# Nanobody mutations against a group II intron maturase domain

The target is a group II intron maturase-specific domain-containing protein from Bacteroidota.

Target sequence: MCGVNEKKRLVVFNAAISQQARTSIRAKLKGLLQVKWNVATLEWFAEKLNPRIRGWVNYYSKFGSWKALNVFRYLNGLILQWIKHTYKIIGIRRALKKYRMMQTENPGLFYHWRLGIK

Starting nanobody, numbered sequentially: EVQLLESGGGLVQPGGSLRLSCAASGRPIDLFDMAWFRQAPGKERELVSEILWFDTTNYADSVKGRFTISRDNSKNTLYLQMNSLKPEDTAVYYCNAIDFETGEATHYWGQGTLVTVSS

The predicted pose of the binder on its target:
């Protein structure tokens, strides 16, 4: 189930998901997208965010920047937080298992997942 | 439909500080990638600092540790705190915003504010 890349991503997820950063990212997206967390679906988030993700990736790839990875790591952390909240999951291992199941069922749901940033 | 207006430039002695502001109007800046650029006379415009739409920040090596970029979404305003200023920081400073809402980059520029550092 877990490979070396998945363990590295788990470390990156944990480092990117501080309690303060999660709260700030969540509030920012709620205010900007005007979406109630408890009524939105992950597919809805992907539909609203994918054009921005694609535009961002296309623009910054011309500059060879690692900046794209940091943005998407924060976004993946937000997705994980949403899953944990929505499915009332206790514990990071169970939340990550659900996250990975959703990625396996729809590997291209978010644009950056197609690029291998899972 | 986004307009950017810089302010806070002026004349300052070496070692001094200034805070630049870029007031945005027309749309909220919360999901924009925003940046400060500067252009000294006879030189090309260069990136000074940027704050991306997830609040990730980056700085040019020449200003690291001295300049701090931030934004206040409630005031729709981008800031650049400039400390320990050097004569080499003398330039017109420009506010830049990039919106990716459509899937393509849409650029907005301010008119600039002059910073002069001289003894």
């Amino acid at each position: 189930m877990c490979g070396v890349n998945e363990k590295k991503r788990l470390v990156v997820f944990n480092a990117a998901i501080s309690q303060q950063a999660r709260t700030s990212i969540r509030a920012k997206l709620k205010g900007l997208l005007q979406v109630k967390w408890n009524v939105a679906t992950l597919e809805w988030f992907a539909e609203k965010l994918n054009p921005r993700i694609r535009g961002w990736v296309n623009y910054y790839s011309k500059f060879g920047s690692w900046k794209a990875l940091n943005v998407f790591r924060y976004l993946n952390g937000l997705i994980l937080q949403w899953i944990k909240h929505t499915y009332k999951i206790i514990g990071i291992r169970r939340a990550l298992k659900k996250y990975r199941m959703m990625q396996t069922e729809n590997p291209g749901l978010f644009y950056h997942w197609r690029l291998g940033i899972k | 439909e986004v307009q950017l207006l810089e302010s806070g430039g002026g004349l300052v002695q070496p070692g001094g500080s200034l805070r630049l502001s870029c007031a945005a109007s027309g749309r909220p800046i919360d999901l924009f990638d925003m940046a400060w650029f500067r252009q000294a006379p006879g030189k090309e415009r260069e990136l000074v600092s940027e704050i991306l739409w997830f609040d990730t920040t980056n700085y040019a090596d020449s200003v690291k540790g001295r300049f701090t970029i931030s934004r206040d979404n409630s005031k729709n305003t981008l800031y650049l705190q400039m400390n320990s200023l050097k004569p080499e920081d003398t330039a017109v400073y420009y506010c830049n915003a990039i919106d990716f809402e459509t899937g393509e980059a849409t650029h907005y520029w301010g008119q600039g504010t002059l910073v002069t550092v001289s003894s």

All structures and binding changes here are a model's predictions for each variant, not measurements.

## Trial 1

F54G, in the binder's CDR2, is predicted to bind worse than the starting design, which remains the reference. The phenylalanine lies against target I25, V71 and L75. Glycine has no side chain to cover this hydrophobic patch, which may be why the model cannot settle on a pose.

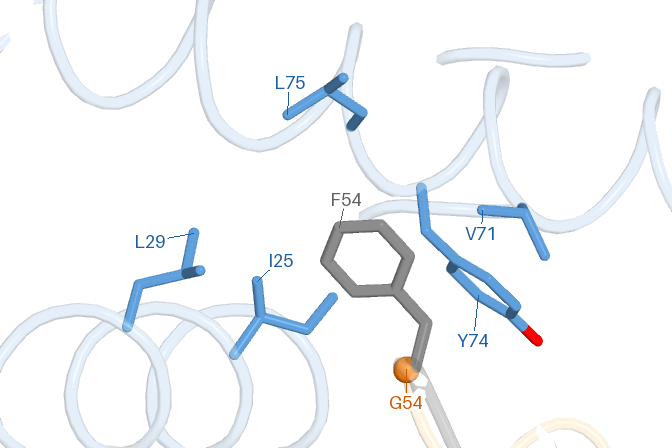
F54G near target I25, V71 and L75, with the old side chain gray, the new one orange and target residues blue. Dashes in these pictures mark polar contacts in a single prediction; the description keeps to bonds found in a majority of the models.

## Trial 2

G103P, in CDR3, is computed to be strongly unfavorable. The glycine grazes target P51 and G55, whereas the proline variant has no reliable placement. Proline restricts the backbone and removes its NH, and this loop may tolerate neither change.

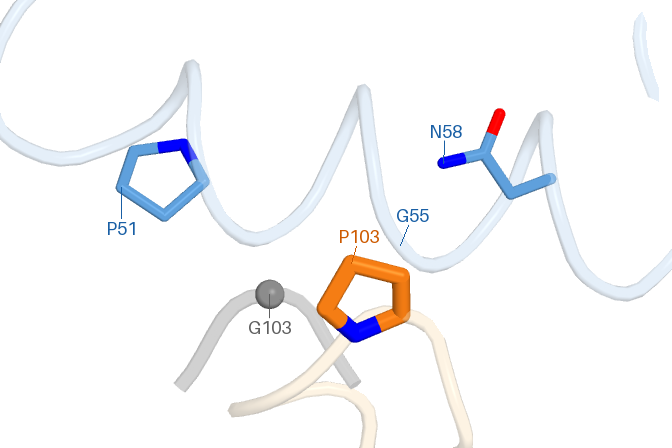
G103P near target P51, G55 and N58.

## Trial 3

With G103L, the nanobody is much less likely to bind, by the model, and its position is uncertain. Leucine keeps the backbone NH, so the problem shared with proline may be bulk beside target P51 and G55, or the loss of glycine's flexibility.

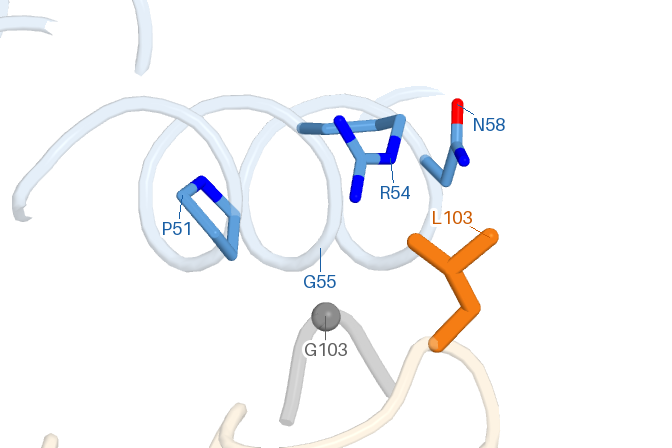
G103L near target P51, R54 and G55.

## Trial 4

L52T and F54Y in CDR2, with N96H in CDR3, are favored by the calculation and give a new reference. The pose shifts. Binder L52 rests on target W56, while its smaller replacement only brushes target V11. The tyrosine keeps an aromatic ring against target I25 and V71, and the histidine lightly touches target R9, where asparagine has no steady partner.

Binder F37 now meets target V4, while binder L47 and E50 reach target L10. Binder D33 loses its hydrogen bond to target W56, and binder F100 leaves target Y60. The new hold on the target's N-terminal segment may outweigh these losses, but no single mutation can be credited.

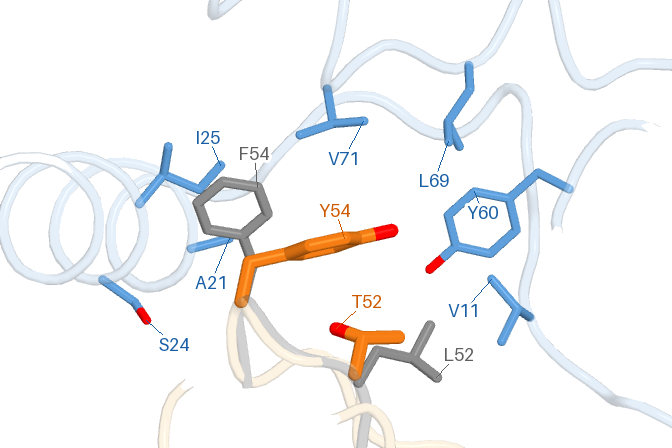
F54Y and L52T near target V11, I25 and V71, with the old binder laid onto the new pose.

## Trial 5

Y54D is predicted to bind far worse, and the model finds no dependable pose. A short, charged side chain replaces the ring against target I25 and V71. Like the glycine result, this suggests that the patch needs a large hydrophobic partner.

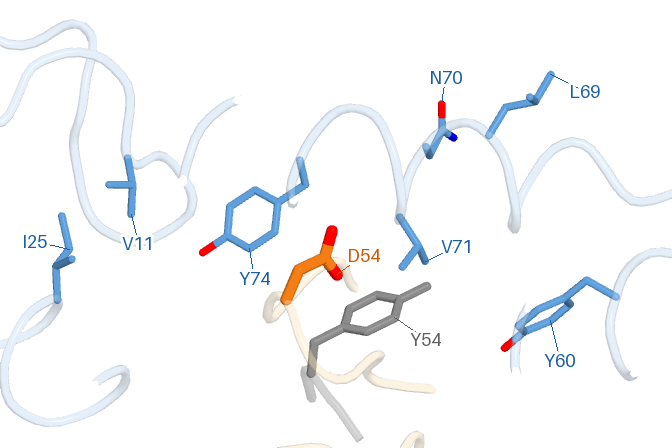
Y54D near target I25, V71 and Y74.

## Trial 6

The calculation strongly disfavors E101M, in CDR3. The glutamate lies along target R52, while the methionine variant cannot be placed with confidence. Methionine offers similar length without the negative charge, so attraction to the arginine may matter even without a salt bridge.

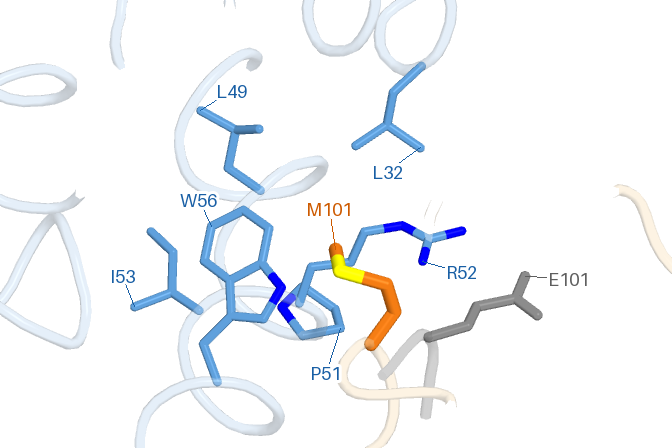
E101M near target P51, R52 and W56.

## Trial 7

N58G in CDR2, combined with I98T and E104I in CDR3, is computed to be highly unfavorable. In the reference, binder N58 contacts target L10 and hydrogen-bonds to its backbone, binder I98 leans on target Y59, and binder E104 skims target G55 and N58. Glycine cannot make that side-chain bond, and threonine offers less nonpolar surface. With no trustworthy pose, the mutations' shares in the loss are unknown.

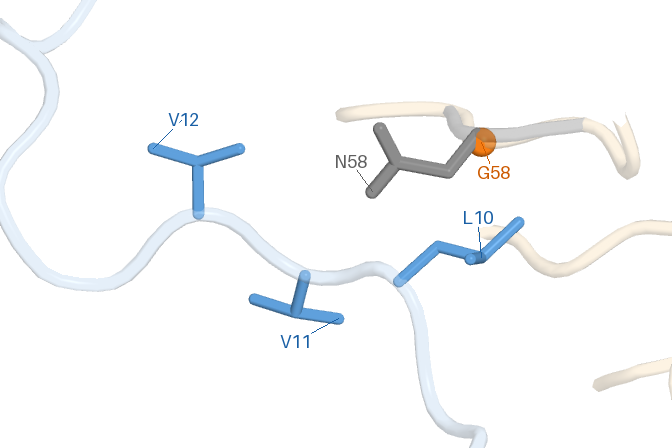
N58G near target L10, V11 and V12.

## Trial 8

Together, D30R and L31P in CDR1 and E101Q in CDR3 make the nanobody far less likely to bind, by the model. No clear pose emerges. Binder D30 makes a backbone hydrogen bond with target K28, L31 sits against target K28, L32 and R52, and E101 also touches that arginine. The mutations make the binder more positive beside basic residues, and proline may distort CDR1; either could contribute.

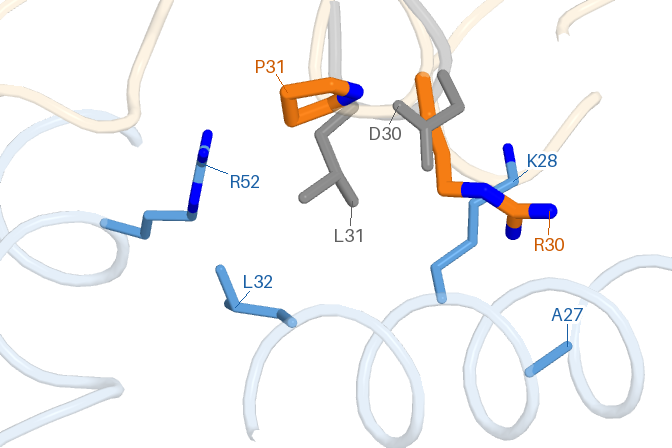
L31P and D30R near target K28, L32 and R52.

## Trial 9

A35W, in CDR1, is predicted to bind better and is carried forward. Alanine has no consistent target contact, while the much larger tryptophan just reaches target R9 and Y60. Binder F100 regains target Y60, and binder G103 forms a backbone-to-backbone hydrogen bond with target G55. Meanwhile, binder L47 leaves target R9, and binder E50 loses both its salt bridge to R9 and its bond to the target L10 backbone. The benefit may come indirectly, from better seating of CDR3.

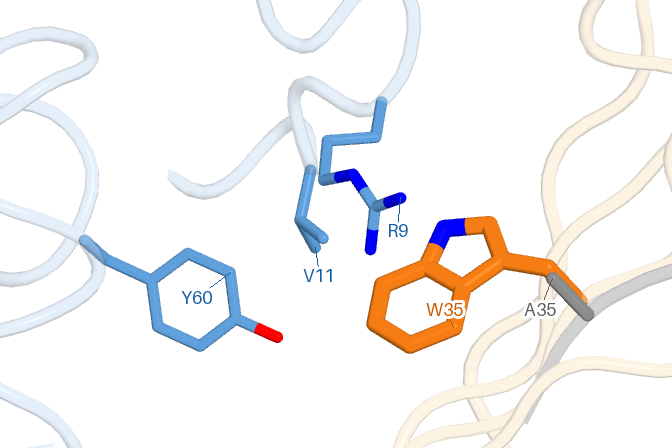
A35W near target R9, V11 and Y60.

## Trial 10

The combination of D33E in CDR1 with F100I and E101L in CDR3 is heavily disfavored by the calculation. Binder D33 hydrogen-bonds to target W56 and Y60, F100 nestles among target G55, W56, Y59 and Y60, and E101 borders target R52. The variant's placement is unresolved. A longer acid, a lost ring or a lost charge could each be responsible.

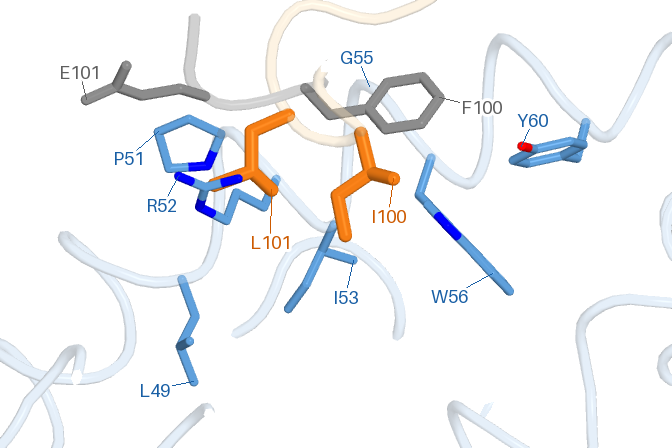
F100I and E101L near target R52, W56 and Y60.

## Trial 11

E50D and T52S in CDR2, along with I98A in CDR3, are predicted to bind much worse. Binder E50 contacts target V11, T52 grazes it, and I98 rests on target Y59. Every replacement is smaller, so reduced packing is a plausible reason why the model finds no convincing arrangement, though no mutation is tested alone.

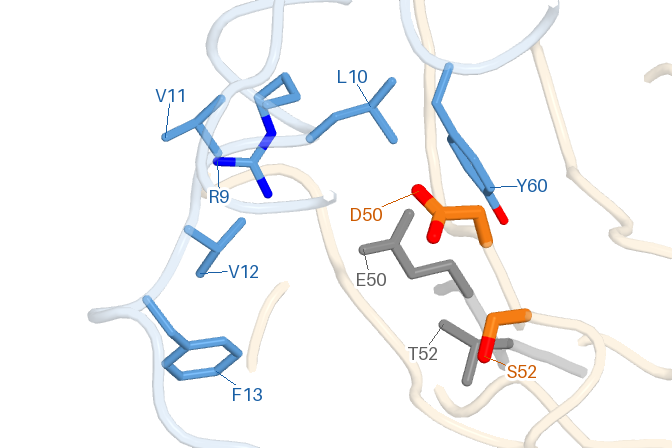
E50D and T52S near target V11, V12 and F13.

## Trial 12

E50M is computed to be favorable, and this variant becomes the reference. The glutamate, already without its salt bridge, sits against target V11. Methionine instead lies against target V12 and F13, and binder T56 and N58 also gain contact with V12. A flexible, nonpolar side chain probably suits this hydrophobic stretch better than an unpaired charge.

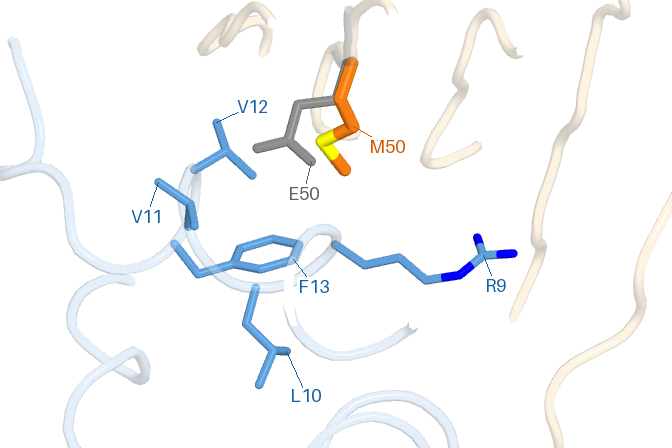
E50M near target V11, V12 and F13.

## Trial 13

R27Y, in CDR1, leaves the nanobody much less likely to bind, by the model. The arginine sits near the like-charged target R52, and tyrosine makes no lasting target contact. Removing that repulsion would ordinarily be expected to help, so the contacts do not explain the result.

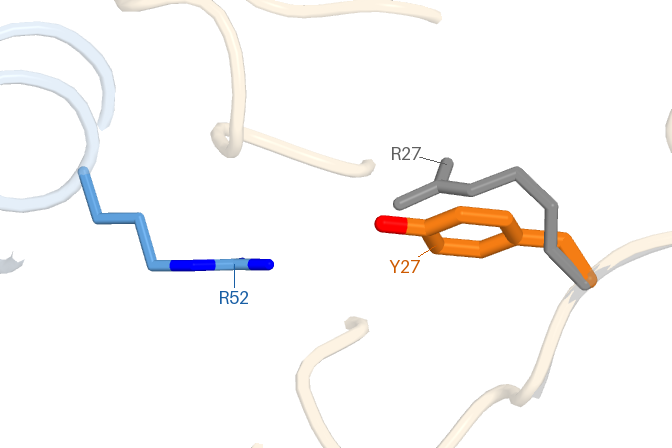
R27Y near target R52.

## Trial 14

For D99Y, in CDR3, the computed effect is very unfavorable. Aspartate forms a salt bridge with target R52, whereas tyrosine finds no steady partner. Binder E101 takes over the bridge, binder G103 gains a backbone hydrogen bond with target P51, and binder R27 moves away from target R52. Binder T56 loses target V12. The substitute bridge apparently cannot make up for the original.

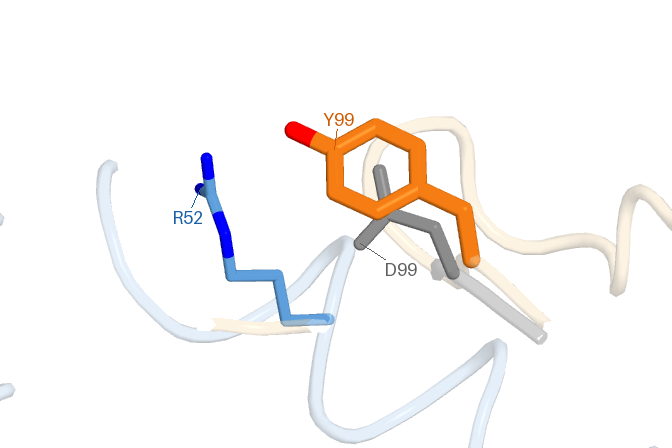
D99Y near target R52.

## Trial 15

G103R is strongly disfavored by the calculation, with no well-defined pose. The glycine's backbone hydrogen-bonds to that of target G55, a close approach that probably leaves little room for a side chain. Proline, leucine and arginine all fare poorly, which points to size or backbone shape more than charge.

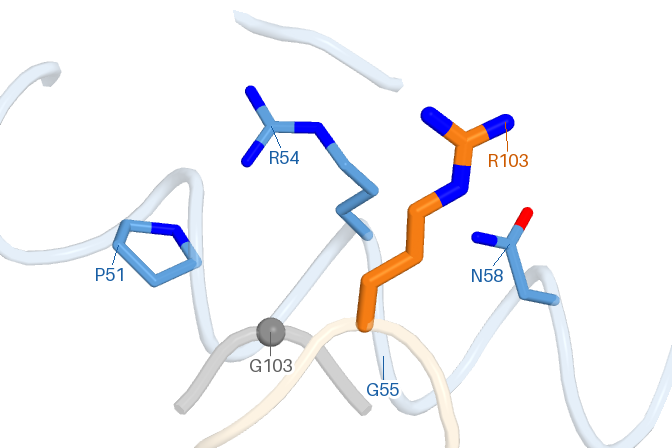
G103R near target P51, R54 and G55.

## Trial 16

T52L, which restores the starting residue, is predicted to bind about as well as the reference and is not kept. Threonine now sits against target V12 and F13, while leucine only brushes target W56 and Y60. Binder F37 gains target K7, but binder W53 loses target V71, and binder T56 and N58 lose target V12. Either residue seems acceptable in this background.

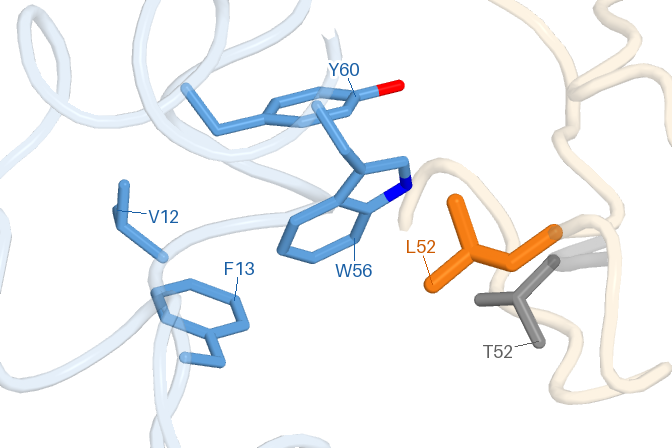
T52L near target V12, F13, W56 and Y60.

## The final design and what the target wants

The best design, from trial 12, carries A35W, E50M, L52T, F54Y and N96H. It is predicted to bind far better than the starting nanobody, with moderate confidence in the modelled interface.

Final sequence: EVQLLESGGGLVQPGGSLRLSCAASGRPIDLFDMWWFRQAPGKERELVSMITWYDTTNYADSVKGRFTISRDNSKNTLYLQMNSLKPEDTAVYYCHAIDFETGEATHYWGQGTLVTVSS

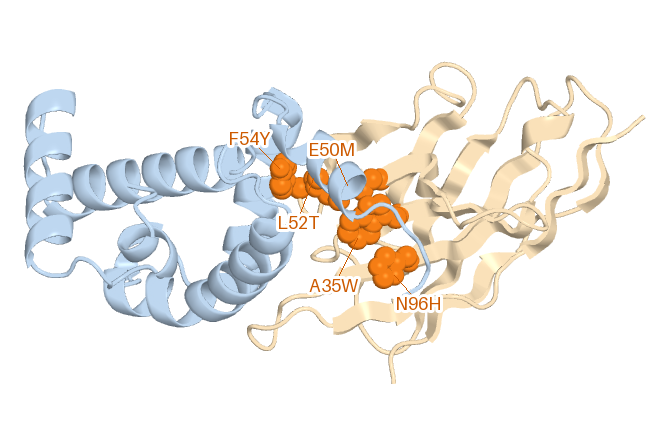
The final complex, with the target pale blue, the binder pale orange and the mutated side chains as orange spheres.

The predictions favor an aromatic residue at binder position 54 against target I25 and V71, methionine at 50 against target V12 and F13, and tryptophan at 35 beside target R9. In CDR3, they favor acidic residues at 99 and 101 near target R52, and glycine at 103 against target G55. Binder position 52 accepts threonine or leucine.

Other contacts in the final model are not tested individually. Binder W53, I98 and F100 supply nonpolar surface around target W56 and Y59. Binder D33 hydrogen-bonds to target W56 and Y60, binder D55 pairs with target K28, and binder H96 hydrogen-bonds to target R9.

The predictions argue against a tiny or acidic residue at binder position 54, neutralizing 99 or 101, and enlarging 103. They also favor arginine over tyrosine at 27, despite the like charge nearby.